# Side-chain swaps in a minibinder against phospholipase A2 BthA-1

The starting design is a 63-residue helical minibinder that lays its second and third helices against BthA-1, an acidic phospholipase A2 from the snake Bothrops jararacussu.

Target sequence: SLWQFGKMINYVMGESGVLQYLSYGCYCGLGGQGQPTDATDRCCFVHDCCYGKVTGCDPKIDSYTYSKKNGDVVCGGDDPCKKQICECDRVATTCFRDNKDTYDIKYWFYGAKNCQEKSEPC

Starting design: VAEYLREARELAARSDNPEDMLEYLRLMYRARERERRLGKPDPEIDAAGEAVVRRLVRKGFRF

Folding the sequences together gives this model.
Amino acid sequence: SLWQFGKMINYVMGESGVLQYLSYGCYCGLGGQGQPTDATDRCCFVHDCCYGKVTGCDPKIDSYTYSKKNGDVVCGGDDPCKKQICECDRVATTCFRDNKDTYDIKYWFYGAKNCQEKSEPC
Amino acid sequence: VAEYLREARELAARSDNPEDMLEYLRLMYRARERERRLGKPDPEIDAAGEAVVRRLVRKGFRF
């Protein structure tokens, strides 16, 4: 679920990390349109595309099983669809961590008005 | 914790605005982190967070 995604972000990135990604660039947070602004925004674009590939369950509300190992996330459980959702979230949080060095506060609460270019296809 | 939950529920009740719902989520994540630091995790916070997400989905908001 999206609630679990936010908790996973806080685990991987540190306390209150989720606040940095709730509204960032053109793809992090509510909806998505235009071209990703940077590497962090591209993490969110890929995450949105990953959710779009999920069929048979709902990535936003269905809960999955995961564990925490040495700062990393391990997806588990017996439901392949829920595990697929978890893998989308795991990859995105790893992507955020790997691109933290280029995170730019100017894209925080960027606004859809700045995302008017043709939307990039998955 | 109860104070954050009350504020969050009041925000959720008064608006269909996605920005208000995001503020509610923000408050819920902060409440959860505070309870974890104090060693008193409250499963009611997680239940409330999941309920807000379901409400946003029912209203057709995309994340």

Binder residues M28, Y29, E50 and V53 gather around the target's W3, while binder D46 hydrogen-bonds to it and forms a salt bridge with target K7. Binder R37 pairs with target E15. Elsewhere, the binder's P18 and L22 rest on target L30, and its last residue, F63, meets target L2.

All structures here are computed, and every effect on binding is a judgment drawn from a modelled interface, not a measurement.

## I45V, G49S and R54V

This mutant underperforms the starting design in silico. Binder I45 and G49 originally graze target W3, and binder R54 lies against target I61. The mutant has no reliable pose, so its contacts cannot show which swap is responsible. The starting design remains the running best.

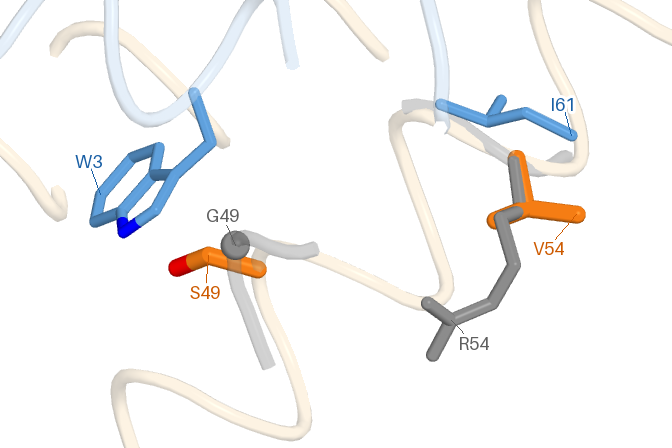
R54V and G49S are overlaid on the earlier pose near target W3 and I61, with old side chains gray, new ones orange and target residues blue. The close-ups each come from a single predicted structure, whose polar contacts are dashed; the text counts only contacts that most of the models share.

## R32W, E33Q and E35R

Together these swaps are predicted to tighten binding, and all three carry forward. Binder R32 holds a positive charge near target K7 and K68, whereas tryptophan lays a neutral ring against target W3, K7 and N10. Binder Q33 hydrogen-bonds to target N10 and the E15 backbone. Position 35 makes no lasting contact either way, and binder Y29 loses touch with target K7. Less repulsion and broader packing are plausible causes, though no swap is isolated.

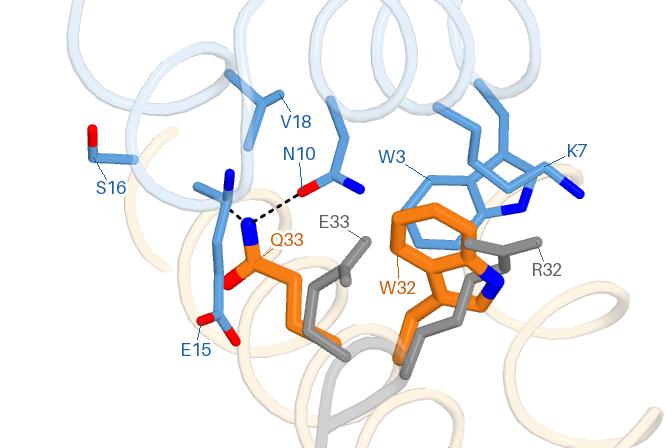
R32W and E33Q are shown with target W3, K7, N10 and E15.

## L22A, Y29W and W32Q

Predicted binding is far weaker, and the swaps are dropped. In the running best, binder L22 touches target L22 and L30, binder Y29 fits against target W3, G6 and V18, and binder W32 covers target K7. No credible pose emerges afterward. Lost nonpolar surface at 22 and 32, or crowding at 29, could be responsible.

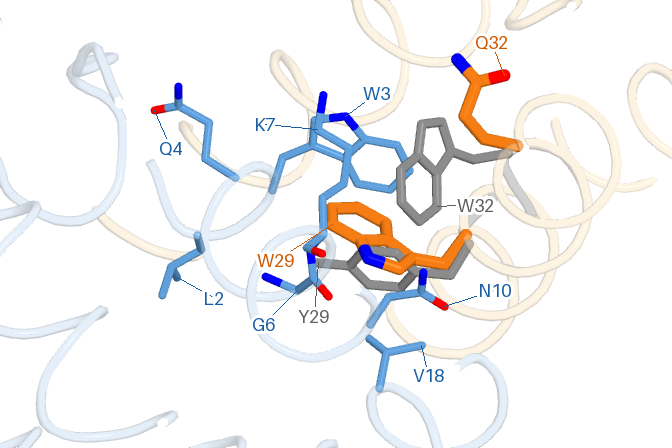
Y29W and W32Q are overlaid on the earlier pose near target W3, G6, K7 and V18.

## Q33E, V53I and K59F

The mutant outperforms the running best in silico and replaces it. The restored binder E33 keeps the hydrogen bond to target N10 and reaches the S16 backbone. Binder I53 brings a larger side chain to target L2 and W3, while binder F59 only brushes target L30.

The binder's tail also rearranges. Its G60 takes over from R62 in bonding to the target G31 backbone, and its F61 gains contact with target L2 and G29. Binder V57 leaves target I61, and binder F63 leaves target L30. The benefit may therefore be partly indirect.

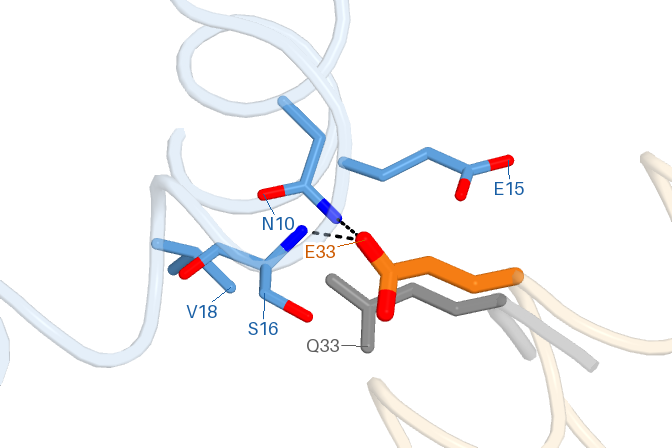
Q33E is shown beside target N10, E15 and S16.

## Y29M

This single swap is expected to reduce affinity sharply and is discarded. Binder Y29 rests on target W3, G6 and V18 while hydrogen-bonding to the backbone of target L2 and W3. Methionine has neither ring nor hydroxyl, and the mutant cannot be placed with confidence. Tyrosine's particular mix of shape and polarity probably anchors this region.

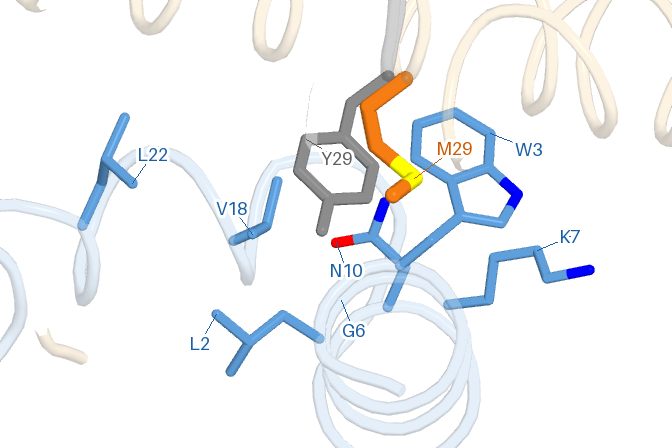
Y29M is shown among target L2, W3, G6 and V18.

## Y29E, E50W and L56V

The combination underperforms badly in silico, and the running best stands. Besides losing tyrosine 29, it removes binder E50, which hydrogen-bonds to target S1, and shortens binder L56 at the edge of target L30. No dependable pose results. A carboxylate probably suits the tyrosine's largely nonpolar site poorly, but the other swaps may contribute.

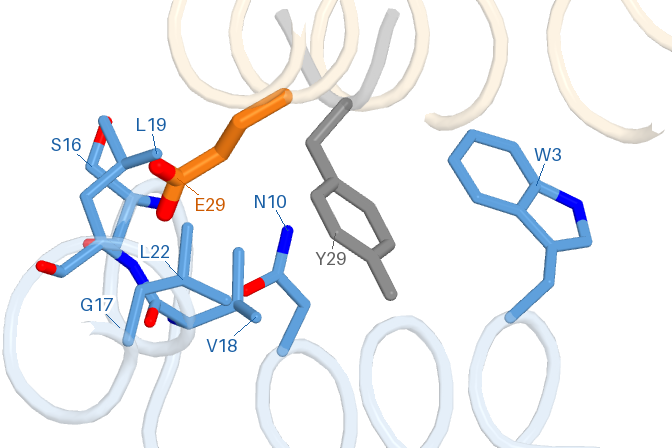
Y29E is overlaid on the earlier pose near target W3, N10 and V18.

## V57I, R62Q and F63L

This mutant is predicted to bind more weakly and is set aside. Binder I57 still meets target K60. Binder Q62 removes a like charge near that lysine but gives up arginine's contacts with target G31 and D48. Binder F63 by now fills a hydrophobic pocket lined by target L2, F5, G6, I9, V18, Y21 and L22, of which leucine reaches only F5, V18 and L22. Either tail swap could account for the loss.

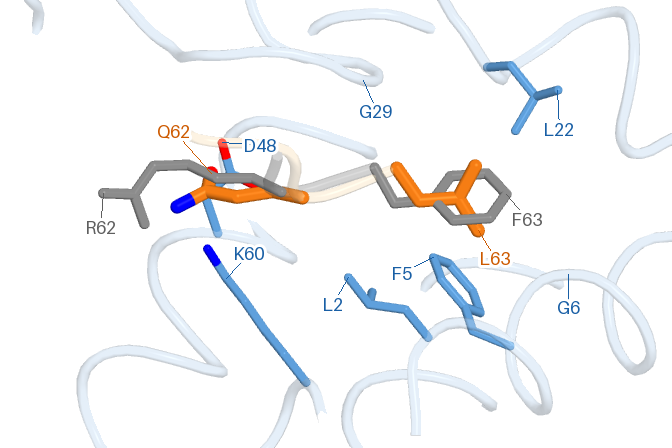
F63L and R62Q are shown with target F5, L22, G29, D48 and K60.

## F63L

Alone, F63L also underperforms in silico, so phenylalanine stays. The leucine touches only target F5 and loses the backbone hydrogen bond to target G29. A short, branched side chain seems a poorer fit for this pocket than a flat ring.

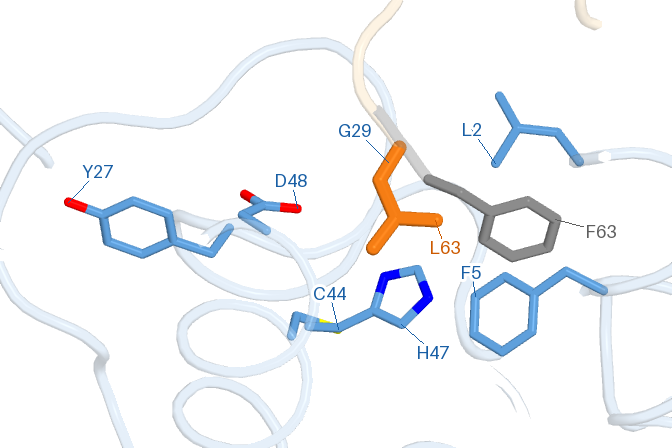
F63L is shown near target L2, F5 and G29.

## P18N

A large drop in affinity is predicted for P18N, which is not kept. Binder P18 only skims target L30, yet the mutant has no trustworthy pose. So light a contact does not explain the result. Proline's rigid backbone may help set the start of the binder's second helix.

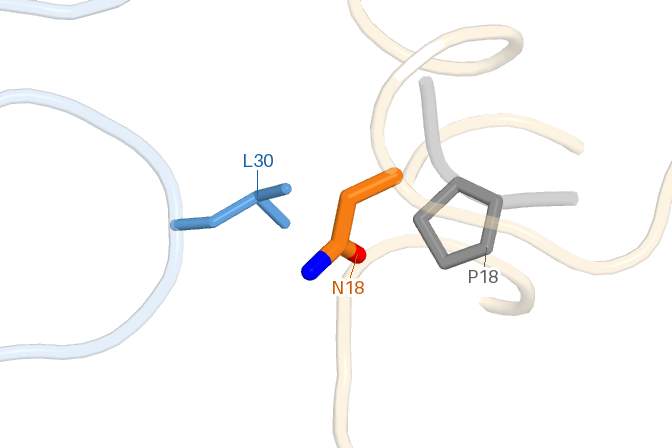
P18N is overlaid on the earlier pose beside target L30.

## F63M

Predicted binding is essentially unchanged, and the running best keeps F63. Methionine touches target F5 and L22 and preserves the backbone bond to target G29, although the other pocket contacts disappear. Contact loss alone therefore cannot explain leucine's result. An unbranched, flexible chain may adapt to the pocket more easily.

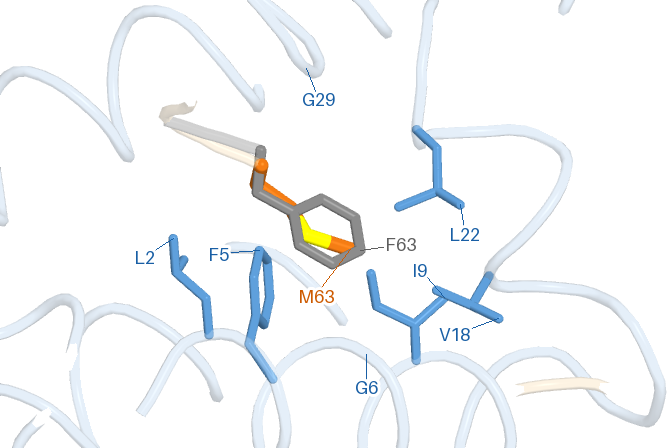
F63M is shown among target F5, I9, L22 and G29.

## F61W

F61W is expected to reduce affinity and is left behind. Binder F61 lies against target L2, G29 and L30. Tryptophan keeps L30 and a backbone hydrogen bond to target K60, but loses the other packing, and binder G60 no longer bonds to target G31. The larger ring may push the tail out of place.

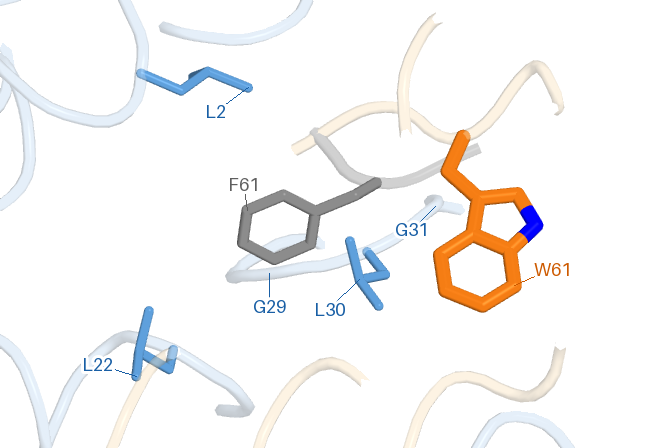
F61W is shown with target L2, G29, L30 and G31.

## L22I, E33D and F63I

These swaps weaken predicted binding, and none is retained. Binder I22 still meets target L30. The shorter binder D33 keeps its bond to target N10 but loses the one to S16, and sits near the like charge of target E15. Binder I63 touches only target L2 and G29, and the tail's backbone bonds to target G29 and G31 disappear. A poorly seated tail is one likely contributor.

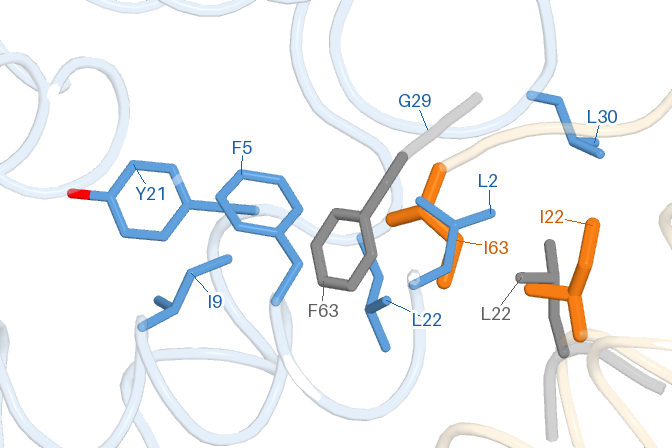
F63I and L22I are shown with target L2, F5, G29 and L30.

## M28L

M28L outperforms the running best by a wide margin in silico and carries forward. Both side chains rest on target W3, so the direct contact does not explain the gain. Elsewhere, binder R26 gains a hydrogen bond to target S23 and binder P18 settles onto target L30, while binder W32 leaves target N10 and binder E33 loses its bond to target S16. Leucine, less flexible than methionine, may subtly reseat the helix.

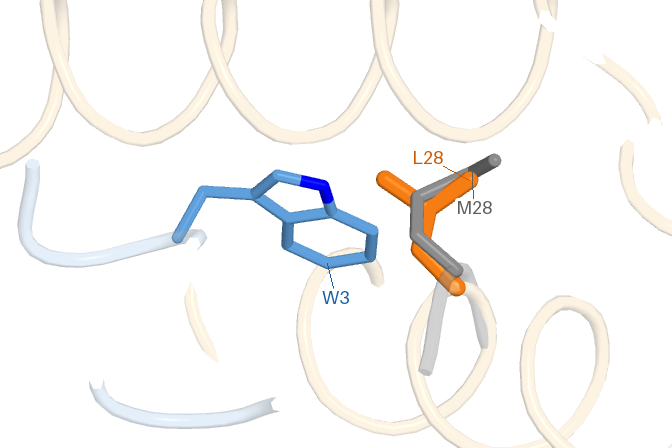
M28L is shown against target W3.

## D20L, M21L and F63L

Weaker binding is predicted, leaving the running best in place. Binder positions 20 and 21 have no persistent target contact before or after. Binder L63 again touches only target F5 and loses the backbone bond to target G29. This resembles F63L alone, though effects of the other swaps on the fold cannot be excluded.

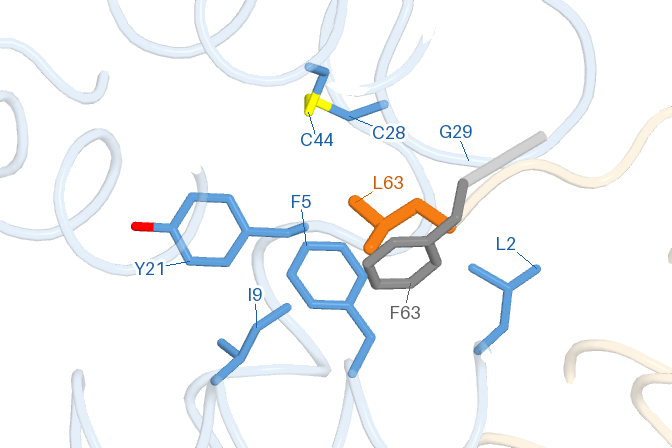
F63L is shown near target F5, I9, Y21 and G29.

## L27I, A47E and F63L

This mutant is predicted to bind far more weakly and is rejected. Binder positions 27 and 47 form no stable target contacts in either design. Binder L63 keeps target L2, F5 and the G29 bond but loses I9, V18 and L22. Binder Y29 also leaves target L22, and binder R62 leaves target G31. These changes do not clearly explain the size of the drop, which may partly arise within the binder.

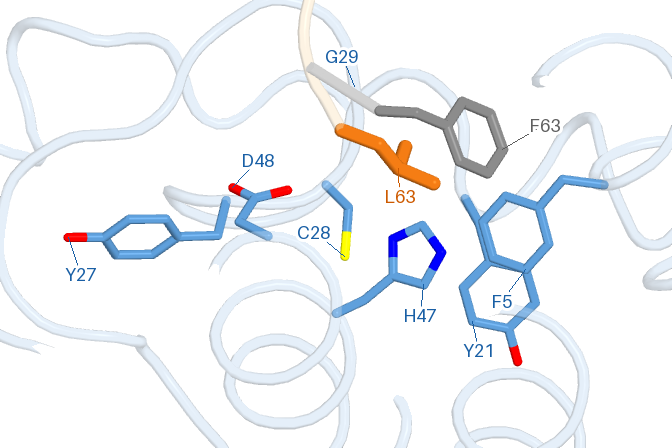
F63L is shown with target F5, Y21, G29 and D48.

## L22M, F61L and R62H

The mutant performs about level with the running best in silico and does not displace it. Binder M22 adds contact with target L22, which binder position 61 loses on becoming leucine. Binder H62 keeps arginine's packing and adds hydrogen bonds to target D48 and the G29 and G31 backbone, while binder F63 loses its bond to target G29. Gains and losses may cancel, so extra hydrogen bonds need not improve predicted affinity.

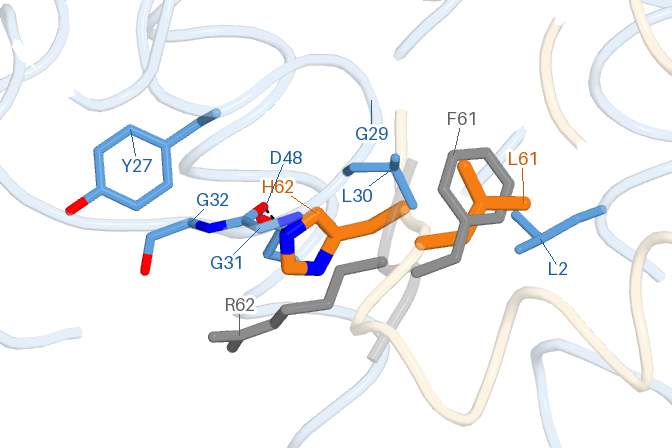
R62H and F61L are shown with target L2, G29, G31 and D48.

## Y29F, W32D and F61W

Affinity is expected to fall steeply, and the swaps are dropped. Binder F29 keeps most of tyrosine's packing but, lacking the hydroxyl, loses the bonds to the target L2 and W3 backbone. Binder D32 touches target W3 but no longer K7, despite their opposite charges. Binder W61 again loses target L2 and G29. F61W is already unfavorable alone, and the other swaps probably add to the cost.

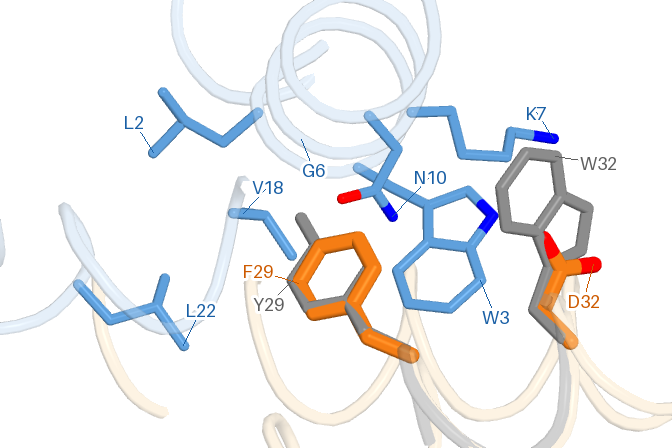
Y29F and W32D are shown with target L2, W3, G6 and K7.

## E50K, R62P and F63Y

In silico this mutant underperforms severely and is not adopted. Binder K50 stays on target W3 but loses the hydrogen bond to target S1. Binder P62 and Y63 merely graze the target loop around L30 and G31, leaving the pocket contacts unmade. Proline's constrained backbone, or a hydroxyl added to a ring in nonpolar surroundings, could dislodge the tail.

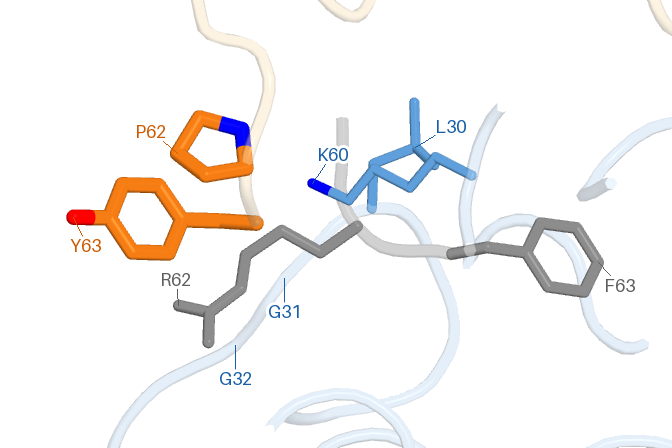
F63Y and R62P are shown near target L30, G31 and K60, with the old binder overlaid on the new pose.

## The final design

The best design overall is the one reached with M28L, and it is predicted to bind far more tightly than the start. It carries M28L, R32W, E35R, V53I and K59F, with position 33 back at glutamate.

Final sequence: VAEYLREARELAARSDNPEDMLEYLRLLYRAWERRRRLGKPDPEIDAAGEAVIRRLVRFGFRF

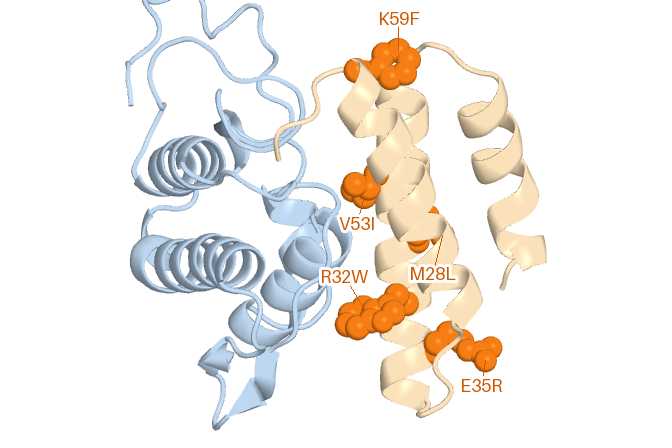
The final complex shows the target in pale blue, the binder in pale orange and the side chains that differ from the start as orange spheres.

## What this target wants from a binder

The predictions favor a largely hydrophobic collar around target W3, including binder L25, L28, W32, I45 and I53. Among these, only leucine at 28 has a benefit shown in isolation. At binder position 29 they favor tyrosine, whose ring packs while its hydroxyl reaches the target backbone, and every mutant replacing it fares far worse. Polar contacts border this core, joining binder D46, R37 and E50 to target K7, E15 and S1, respectively.

The binder's tail supplies the other anchor. The predictions favor phenylalanine at 63, with methionine tolerated, to occupy the pocket around target F5. They also favor phenylalanine over tryptophan at binder 61, and retaining proline at binder 18 despite its modest contact.

Avoid leucine at binder 63 and asparagine at 18. Isoleucine or tyrosine at 63, proline at 62 and glutamine or aspartate at 32 also look unfavorable, although that evidence comes only from combined swaps.